The starting design was a 91-residue minibinder that lay with its β-sheet and adjoining loops against a peptidase A2 domain-containing protein from the spider Araneus ventricosus. All structures and binding outcomes described here came from calculation, and none was measured.

Target sequence: MTATGDLQKFDRLLITDRKSDLRFSVDSGASISFVPAKIYRGRRGSNFMLSAANSTRIRTYGELHLNINIGLRRIFPFAFIIANVSHPILGMDFLTKYALILDFKKKLLTDSLTSLQAVGTPSR

Starting binder sequence: EDEEVYTLKDGSELVAAFVEPDEGDARAFRTLYLISPALNLFYFFKFLRDGTVKAFVNGEKIEVDARAKSEAEARRVARRLIREVKAALDQ

Folding the sequences together gives this model.
Amino acid sequence: MTATGDLQKFDRLLITDRKSDLRFSVDSGASISFVPAKIYRGRRGSNFMLSAANSTRIRTYGELHLNINIGLRRIFPFAFIIANVSHPILGMDFLTKYALILDFKKKLLTDSLTSLQAVGTPSR
Amino acid sequence: EDEEVYTLKDGSELVAAFVEPDEGDARAFRTLYLISPALNLFYFFKFLRDGTVKAFVNGEKIEVDARAKSEAEARRVARRLIREVKAALDQ
């Protein structure tokens, strides 16, 4: 129907961390990077505002330190927030810290320091 | 999708989630998360279509002696893995 609706279907780029085997969604609309907690409502946790654009609050449960290997000939150490999200997310905090450029149209993540590229897969 | 919560001897929780694999992961048919936020432990198991089981603790691969080629086998293995992790954490 509208081109705007179709763009929402393509905003997810999937890249697997070769070390943890977690399959991350690269999401430039997310301020914070996450791994799922899979915890039911009512568990102890911290409220945390995750997106300034929609002011969404989500429970968080601590940090998980990972050494990310996505095929860019570098290892990216990073502390991920364990949160009540449905899937692992590489957000803007990760992308900006490591100067990684998301090419949404080409489904690529480019390392601005080396020009190496990681090819993601569409979610479908 | 099965999600269960276990209480450990120290009063903290171990959350078990036996779920469909992450979107786009064609080689897996099930995944198991075992998470203890209070102990900062994050177990991740993938049940692959070739019958192998991959296992990770806090992002580091570990060896697991398990195979499962069907959902029924994967559920049995998942329950065994939950018991083993809970027992280890309760020591």
């Amino acid at each position: 129907m509208t081109a705007t609706g179709d763009l929402q279907k393509f905003d997810r780029l999937l890249i697997t961390d070769r070390k943890s085997d977690l399959r991350f969604s690269v999401d430039s609309g997310a301020s914070i990077s996450f791994v799922p907690a899979k915890i039911y409502r009512g568990r102890r946790g911290s409220n945390f505002m995750l997106s300034a654009a929609n002011s969404t609050r989500i429970r968080t449960y601590g940090e998980l330190h990972l050494n990310i290997n996505i095929g860019l000939r570098r290892i990216f150490p990073f502390a991920f927030i364990i949160a009540n999200v449905s899937h692992p997310i590489l957000g803007m905090d990760f992308l900006t810290k490591y100067a990684l450029i998301l090419d949404f149209k080409k489904k690529l993540l480019t390392d601005s320091l080396t020009s190496l590229q990681a090819v993601g897969t569409p979610s479908r | 999708e099965d999600e269960e919560v276990y209480t450990l001897k120290d009063g903290s929780e171990l959350v078990a989630a036996f779920v469909e694999p992450d979107e786009g992961d064609a080689r897996a048919f099930r995944t198991l998360y075992l998470i203890s936020p209070a102990l900062n432990l994050f177990y991740f198991f993938k049940f692959l279509r070739d019958g192998t089981v991959k296992a990770f603790v806090n992002g580091e691969k570990i060896e697991v002696d398990a195979r499962a080629k069907s959902e029924a086998e994967a559920r049995r293995v998942a329950r065994r893995l939950i018991r083993e992790v809970k027992a280890a954490l309760d020591q």

At the center of the interface, the binder's F42 rested on the target's V35 and L64, and its F44 on L22. Beside them, binder K46 and K54 formed salt bridges with target D21, while F56 covered S20 and D21. On one flank, binder V15, A17, Y33, I35 and P37 met the target stretch from P36 to I39. On the other, the loop carrying binder E23 and G24 hydrogen-bonded to target R23.

The first candidate carried N58Q, and predicted binding was greatly reduced. The binder's loop asparagine had leaned on target L64, but with glutamine no reliable complex was found. The amide was merely extended by one methylene, which suggested little tolerance for extra length here.

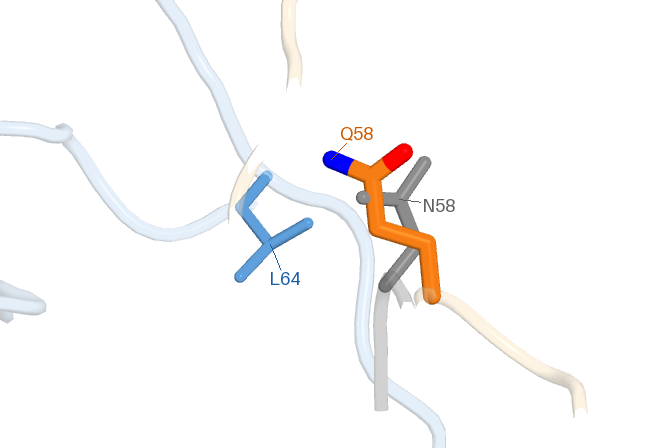
N58Q near target L64, overlaid on the earlier pose, with the old side chain in gray, the new one in orange and target residues in blue. Only one of the repeated predictions is pictured each time, with dashes for its possible hydrogen bonds; the text counts only contacts that most of the models share.

F44Y left predicted binding essentially unchanged. The ring, on the binder's fourth strand, kept its contact with target L22 and also touched D21, while binder K46 lost its hydrogen bond to the D21 backbone. Gain and loss may have offset each other, and phenylalanine was retained.

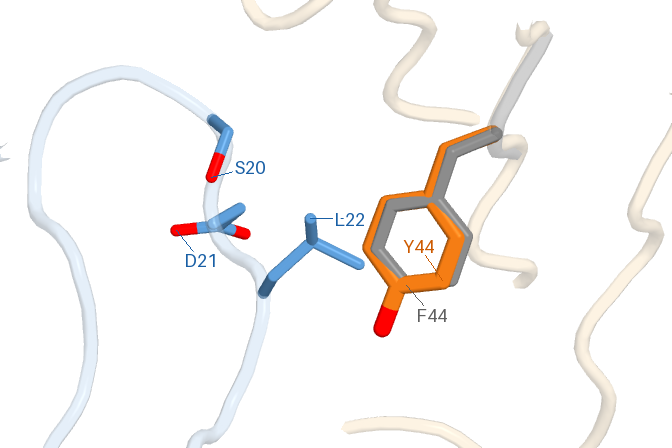
F44Y with target S20, D21 and L22.

With V19G, the modelled interaction got stronger, and this became the best design so far. Neither valine nor glycine at this position in the binder's second strand made a lasting contact with the target, so the contacts did not explain the gain. Glycine may have let the strand or the following loop settle differently.

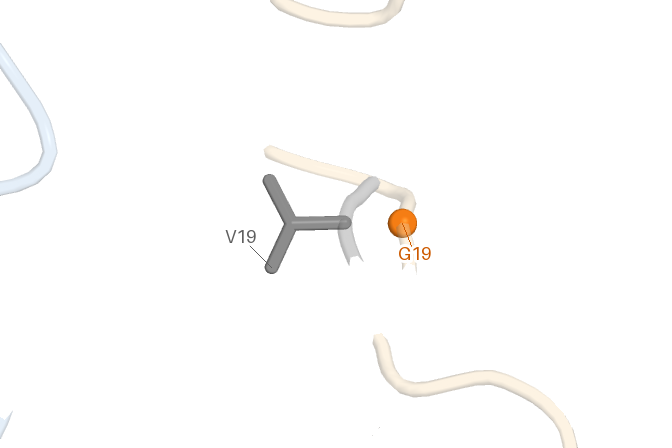
V19G, with no target residue near enough to be shown.

The pair E3D and E23D was computed to be strongly unfavorable, leaving no dependable pose. In the first strand, binder E3 had only grazed target K38 and Y40, whereas loop residue E23 had lain against L14 and hydrogen-bonded to R23 and S123. Aspartate keeps the charge but shortens the reach, which plausibly mattered more at position 23, although neither substitution was tested alone.

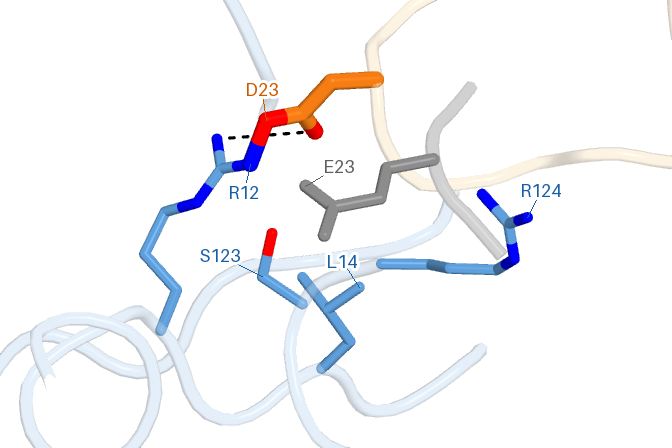
E23D with target R12, L14, S123 and R124.

Combining G24R with F56L weakened the modelled interaction sharply, and the binder could not be placed with confidence. Its G24 had just brushed target R23, and F56, on the fifth strand, had covered S20 and D21. A positive charge beside R23 or the loss of a broad aromatic face could each have been responsible.

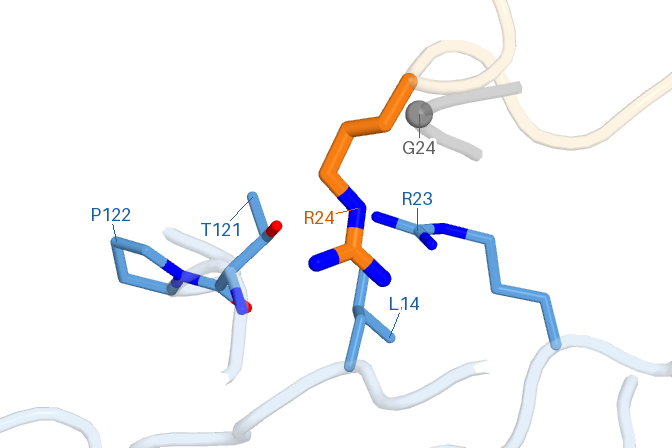
G24R overlaid on the earlier pose, with target L14, R23, T121 and P122.

Predicted binding also fell steeply with E23Q and G59P, which gave no convincing complex. Glutamine removed the charge from the binder's contact with the target's L14, R23 and S123 region. Binder G59, in another loop, had made a backbone hydrogen bond with target S20. Proline lacks an amide hydrogen and restricts the backbone, so it may have disrupted that pairing, but the two effects could not be separated.

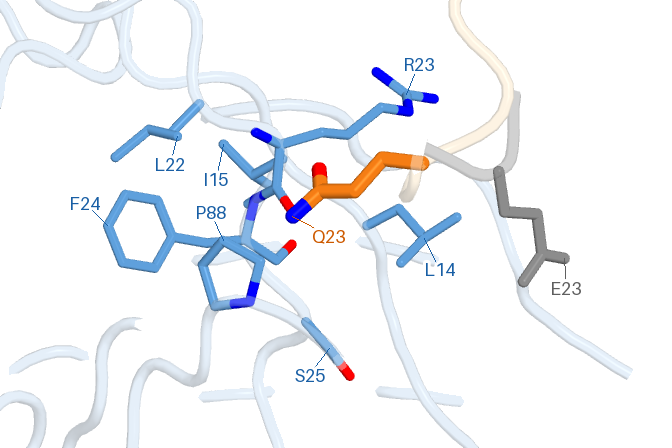
E23Q overlaid on the earlier pose, with nearby target residues including L14, R23 and F24.

F44W was computed to be highly unfavorable. The binder's phenylalanine had fitted against target D21 and L22, and tryptophan left the pose uncertain. Since tyrosine had been tolerated, the site seemed to accept a six-membered ring but not the wider indole.

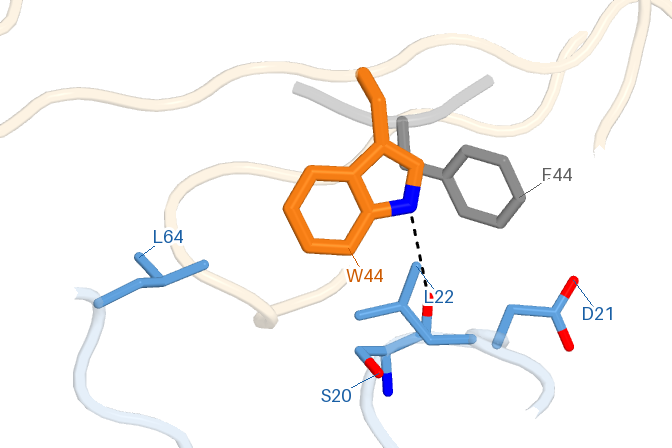
F44W with target S20, D21, L22 and L64.

The next candidate, P37F, had a much weaker modelled interaction and no well-defined position on the target. The binder's proline had sat in a loop against target Y61. Phenylalanine might in principle stack on a tyrosine, but it demands more room and gives up proline's constraint on the backbone.

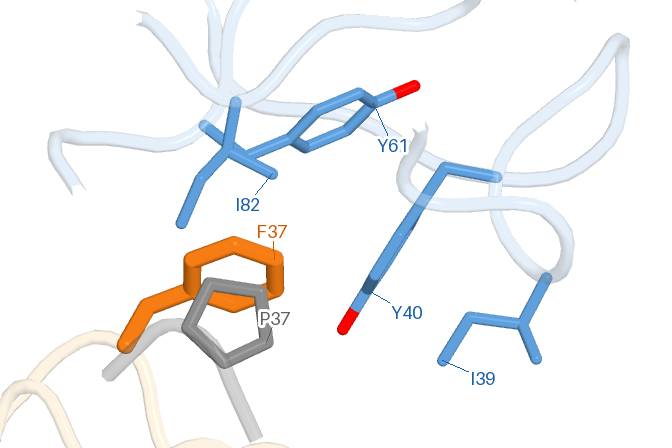
P37F with target I39, Y40, Y61 and I82.

G24A together with I35M greatly reduced predicted binding, and no trustworthy pose emerged. Binder G24 had lightly touched target R23, while I35, on the third strand, had nestled against A37 and K38. Alanine may have strained a loop shape open to glycine, or flexible methionine may have fitted less well than branched isoleucine, which favors strands. The pairing left the cause unresolved.

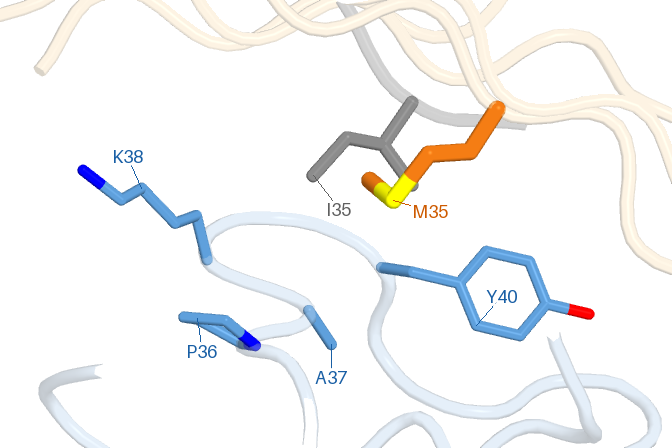
I35M with target P36, A37, K38 and Y40.

For P37Y, the computed effect was strongly unfavorable. The binder's contact with target Y61 again gave way to an uncertain arrangement. Both aromatic replacements had now fared alike, pointing to a need for a compact residue or for proline's particular geometry.

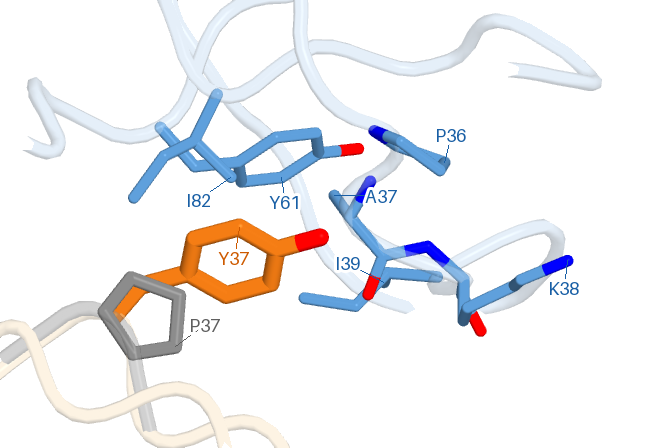
P37Y overlaid on the earlier pose, with nearby target residues including I39, Y61 and I82.

The modelled interaction became far weaker with Y33I and K46N, and no clear binding mode remained. On the binder's third strand, Y33 had lain along target K38. On the fourth, K46 had held D21 through a salt bridge and a hydrogen bond to its backbone. Isoleucine offered no ring, and short, neutral asparagine could form no salt bridge, so either loss might have mattered.

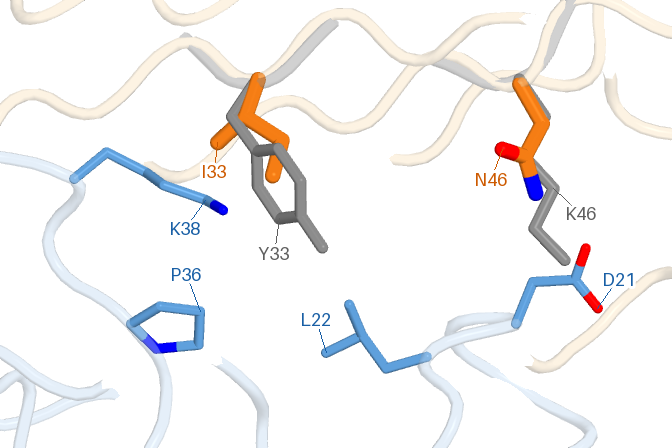
Y33I and K46N overlaid on the earlier pose, with target D21, L22, P36 and K38.

A17Q reduced predicted binding. Like the alanine it replaced on the binder's second strand, glutamine touched target K38, but binder Y33 lost its own contact with that lysine. The longer side chain apparently displaced a useful partnership without adding a new one.

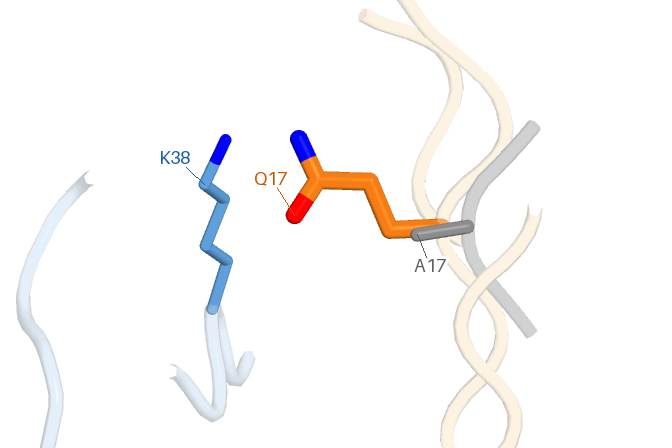
A17Q with target K38.

D22G proved highly unfavorable in the calculation, with no credible pose. The binder's aspartate had made only glancing contact with target R23 and P88, which hardly accounted for so large an effect. Glycine may have loosened the loop that presented the neighboring E23.

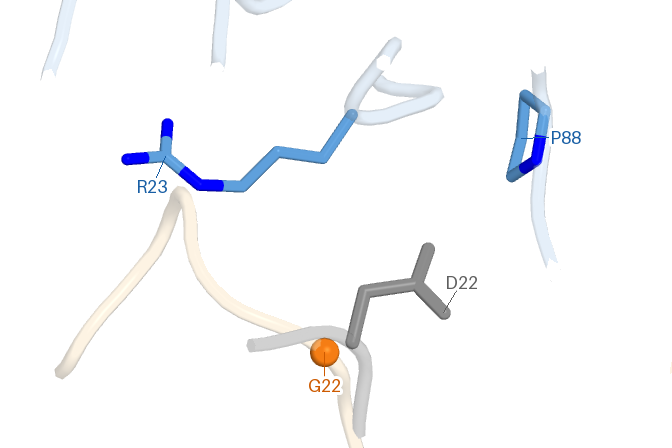
D22G overlaid on the earlier pose, with target R23 and P88.

When Y33A was combined with F44L, predicted binding dropped markedly and the complex was no longer well defined. The binder gave up the ring against target K38 as well as the one against D21 and L22. Smaller side chains probably covered these surfaces less fully, though the share of each was unknown.

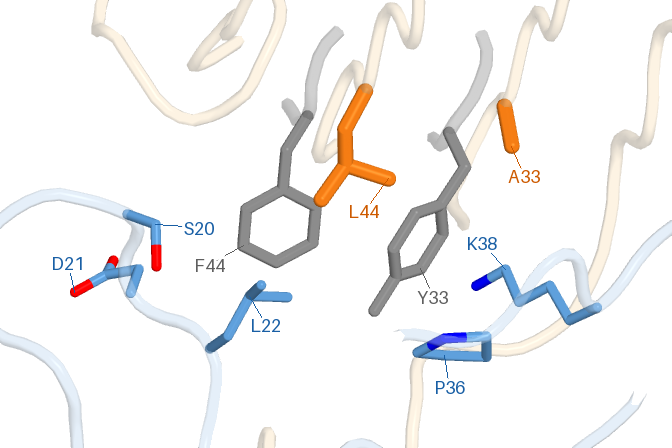
Y33A and F44L with target S20, D21, L22, P36 and K38.

L41R and D90N together made the modelled interaction much stronger, giving a new best design so far that also retained V19G. Neither binder position, one in the fourth strand and one in the helix, touched the target consistently before or after. Both substitutions made the binder's net charge more positive, and an indirect effect on its fold or electrostatics was possible. The contacts offered no explanation, and neither substitution could be credited alone.

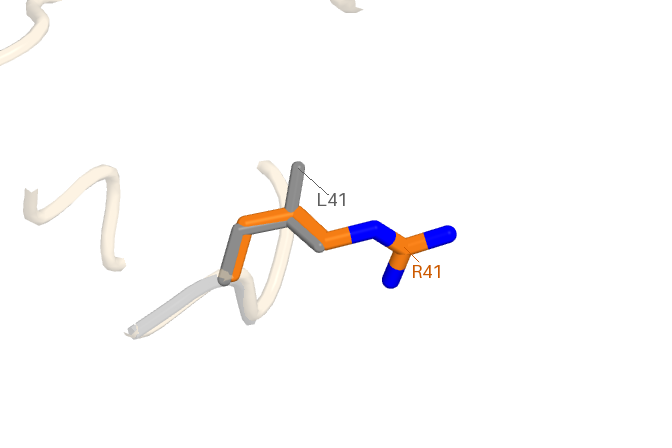
L41R, with no target residue near enough to be shown.

Added to that design, D22Q improved predicted binding and was carried forward. The binder's aspartate had simply rested against target R23. Glutamine hydrogen-bonded to the backbone of D21 and R23 and lay against L22 and R23, although binder K46 lost its hydrogen bond to the D21 backbone. A longer amide that can both donate and accept hydrogen bonds seemed well suited to this exposed stretch of main chain, which glycine had no side chain to reach.

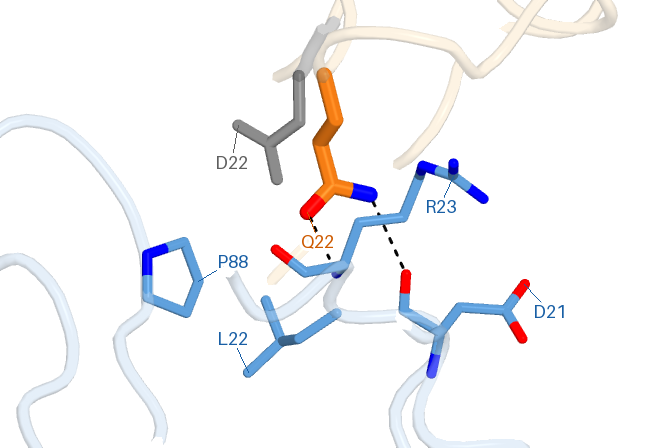
D22Q with target D21, L22, R23 and P88.

Y33K was computed to be very unfavorable, leaving the binder without a reliable placement. It replaced the ring lying along target K38 with a like charge, which probably cost packing and introduced repulsion. Unlike the earlier isoleucine and alanine candidates, this one isolated position 33, and all were consistent with a preference for tyrosine.

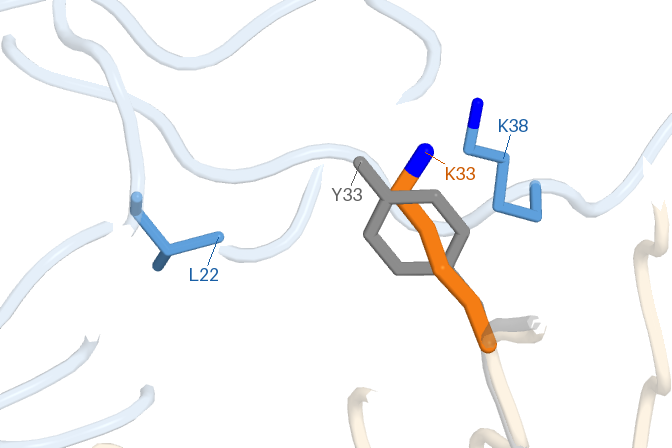
Y33K overlaid on the earlier pose, with target L22 and K38.

With V5Y, predicted binding stayed about the same. On the binder's first strand, valine had scarcely reached target R43. Tyrosine lay against I39 and R41 and hydrogen-bonded to the Y40 backbone, while binder E1 gained a contact with K38. These additions at the rim brought no clear computed benefit, and valine was kept.

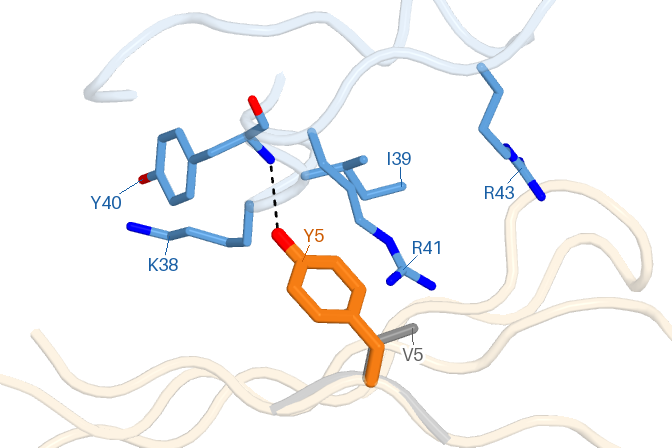
V5Y with target K38, I39, Y40, R41 and R43.

The best design overall therefore combined V19G, D22Q, L41R and D90N. Its interface was modelled with confidence, and its predicted binding was much improved over the start.

Final binder sequence: EDEEVYTLKDGSELVAAFGEPQEGDARAFRTLYLISPALNRFYFFKFLRDGTVKAFVNGEKIEVDARAKSEAEARRVARRLIREVKAALNQ

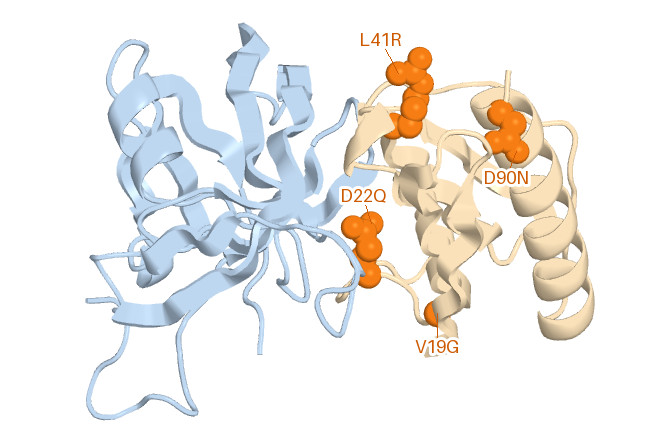
The final complex, with the target in pale blue, the binder in pale orange and side chains that differ from the start as orange spheres.

Against this target, the predictions favored an aromatic center, with binder F42 on target V35, P36 and L64, a phenylalanine or tyrosine at 44 on D21 and L22, and F56 across K19 to D21. Around it, the best model paired binder K46 and K54 with target D21, E60 with K19, and E13 with R44, although these salt bridges were not tested individually. Target K38 was best served by tyrosine at binder position 33 and a small residue at 17, with I35 alongside. The target's backbone from D21 to R23 suited glutamine at 22, next to the retained E23. Away from the interface, the predictions favored glycine at 19 and the R41 and N90 pair, for reasons that remained unclear.

The substitutions to avoid, by the same predictions, were extra bulk at binder positions 17, 37, 44 (as tryptophan) and 58, lysine at 33 facing target K38, and glycine at 22. Those at E23, G24, I35, K46, F56 and G59 were unfavorable in pairs, so they called for caution without being individually ruled out.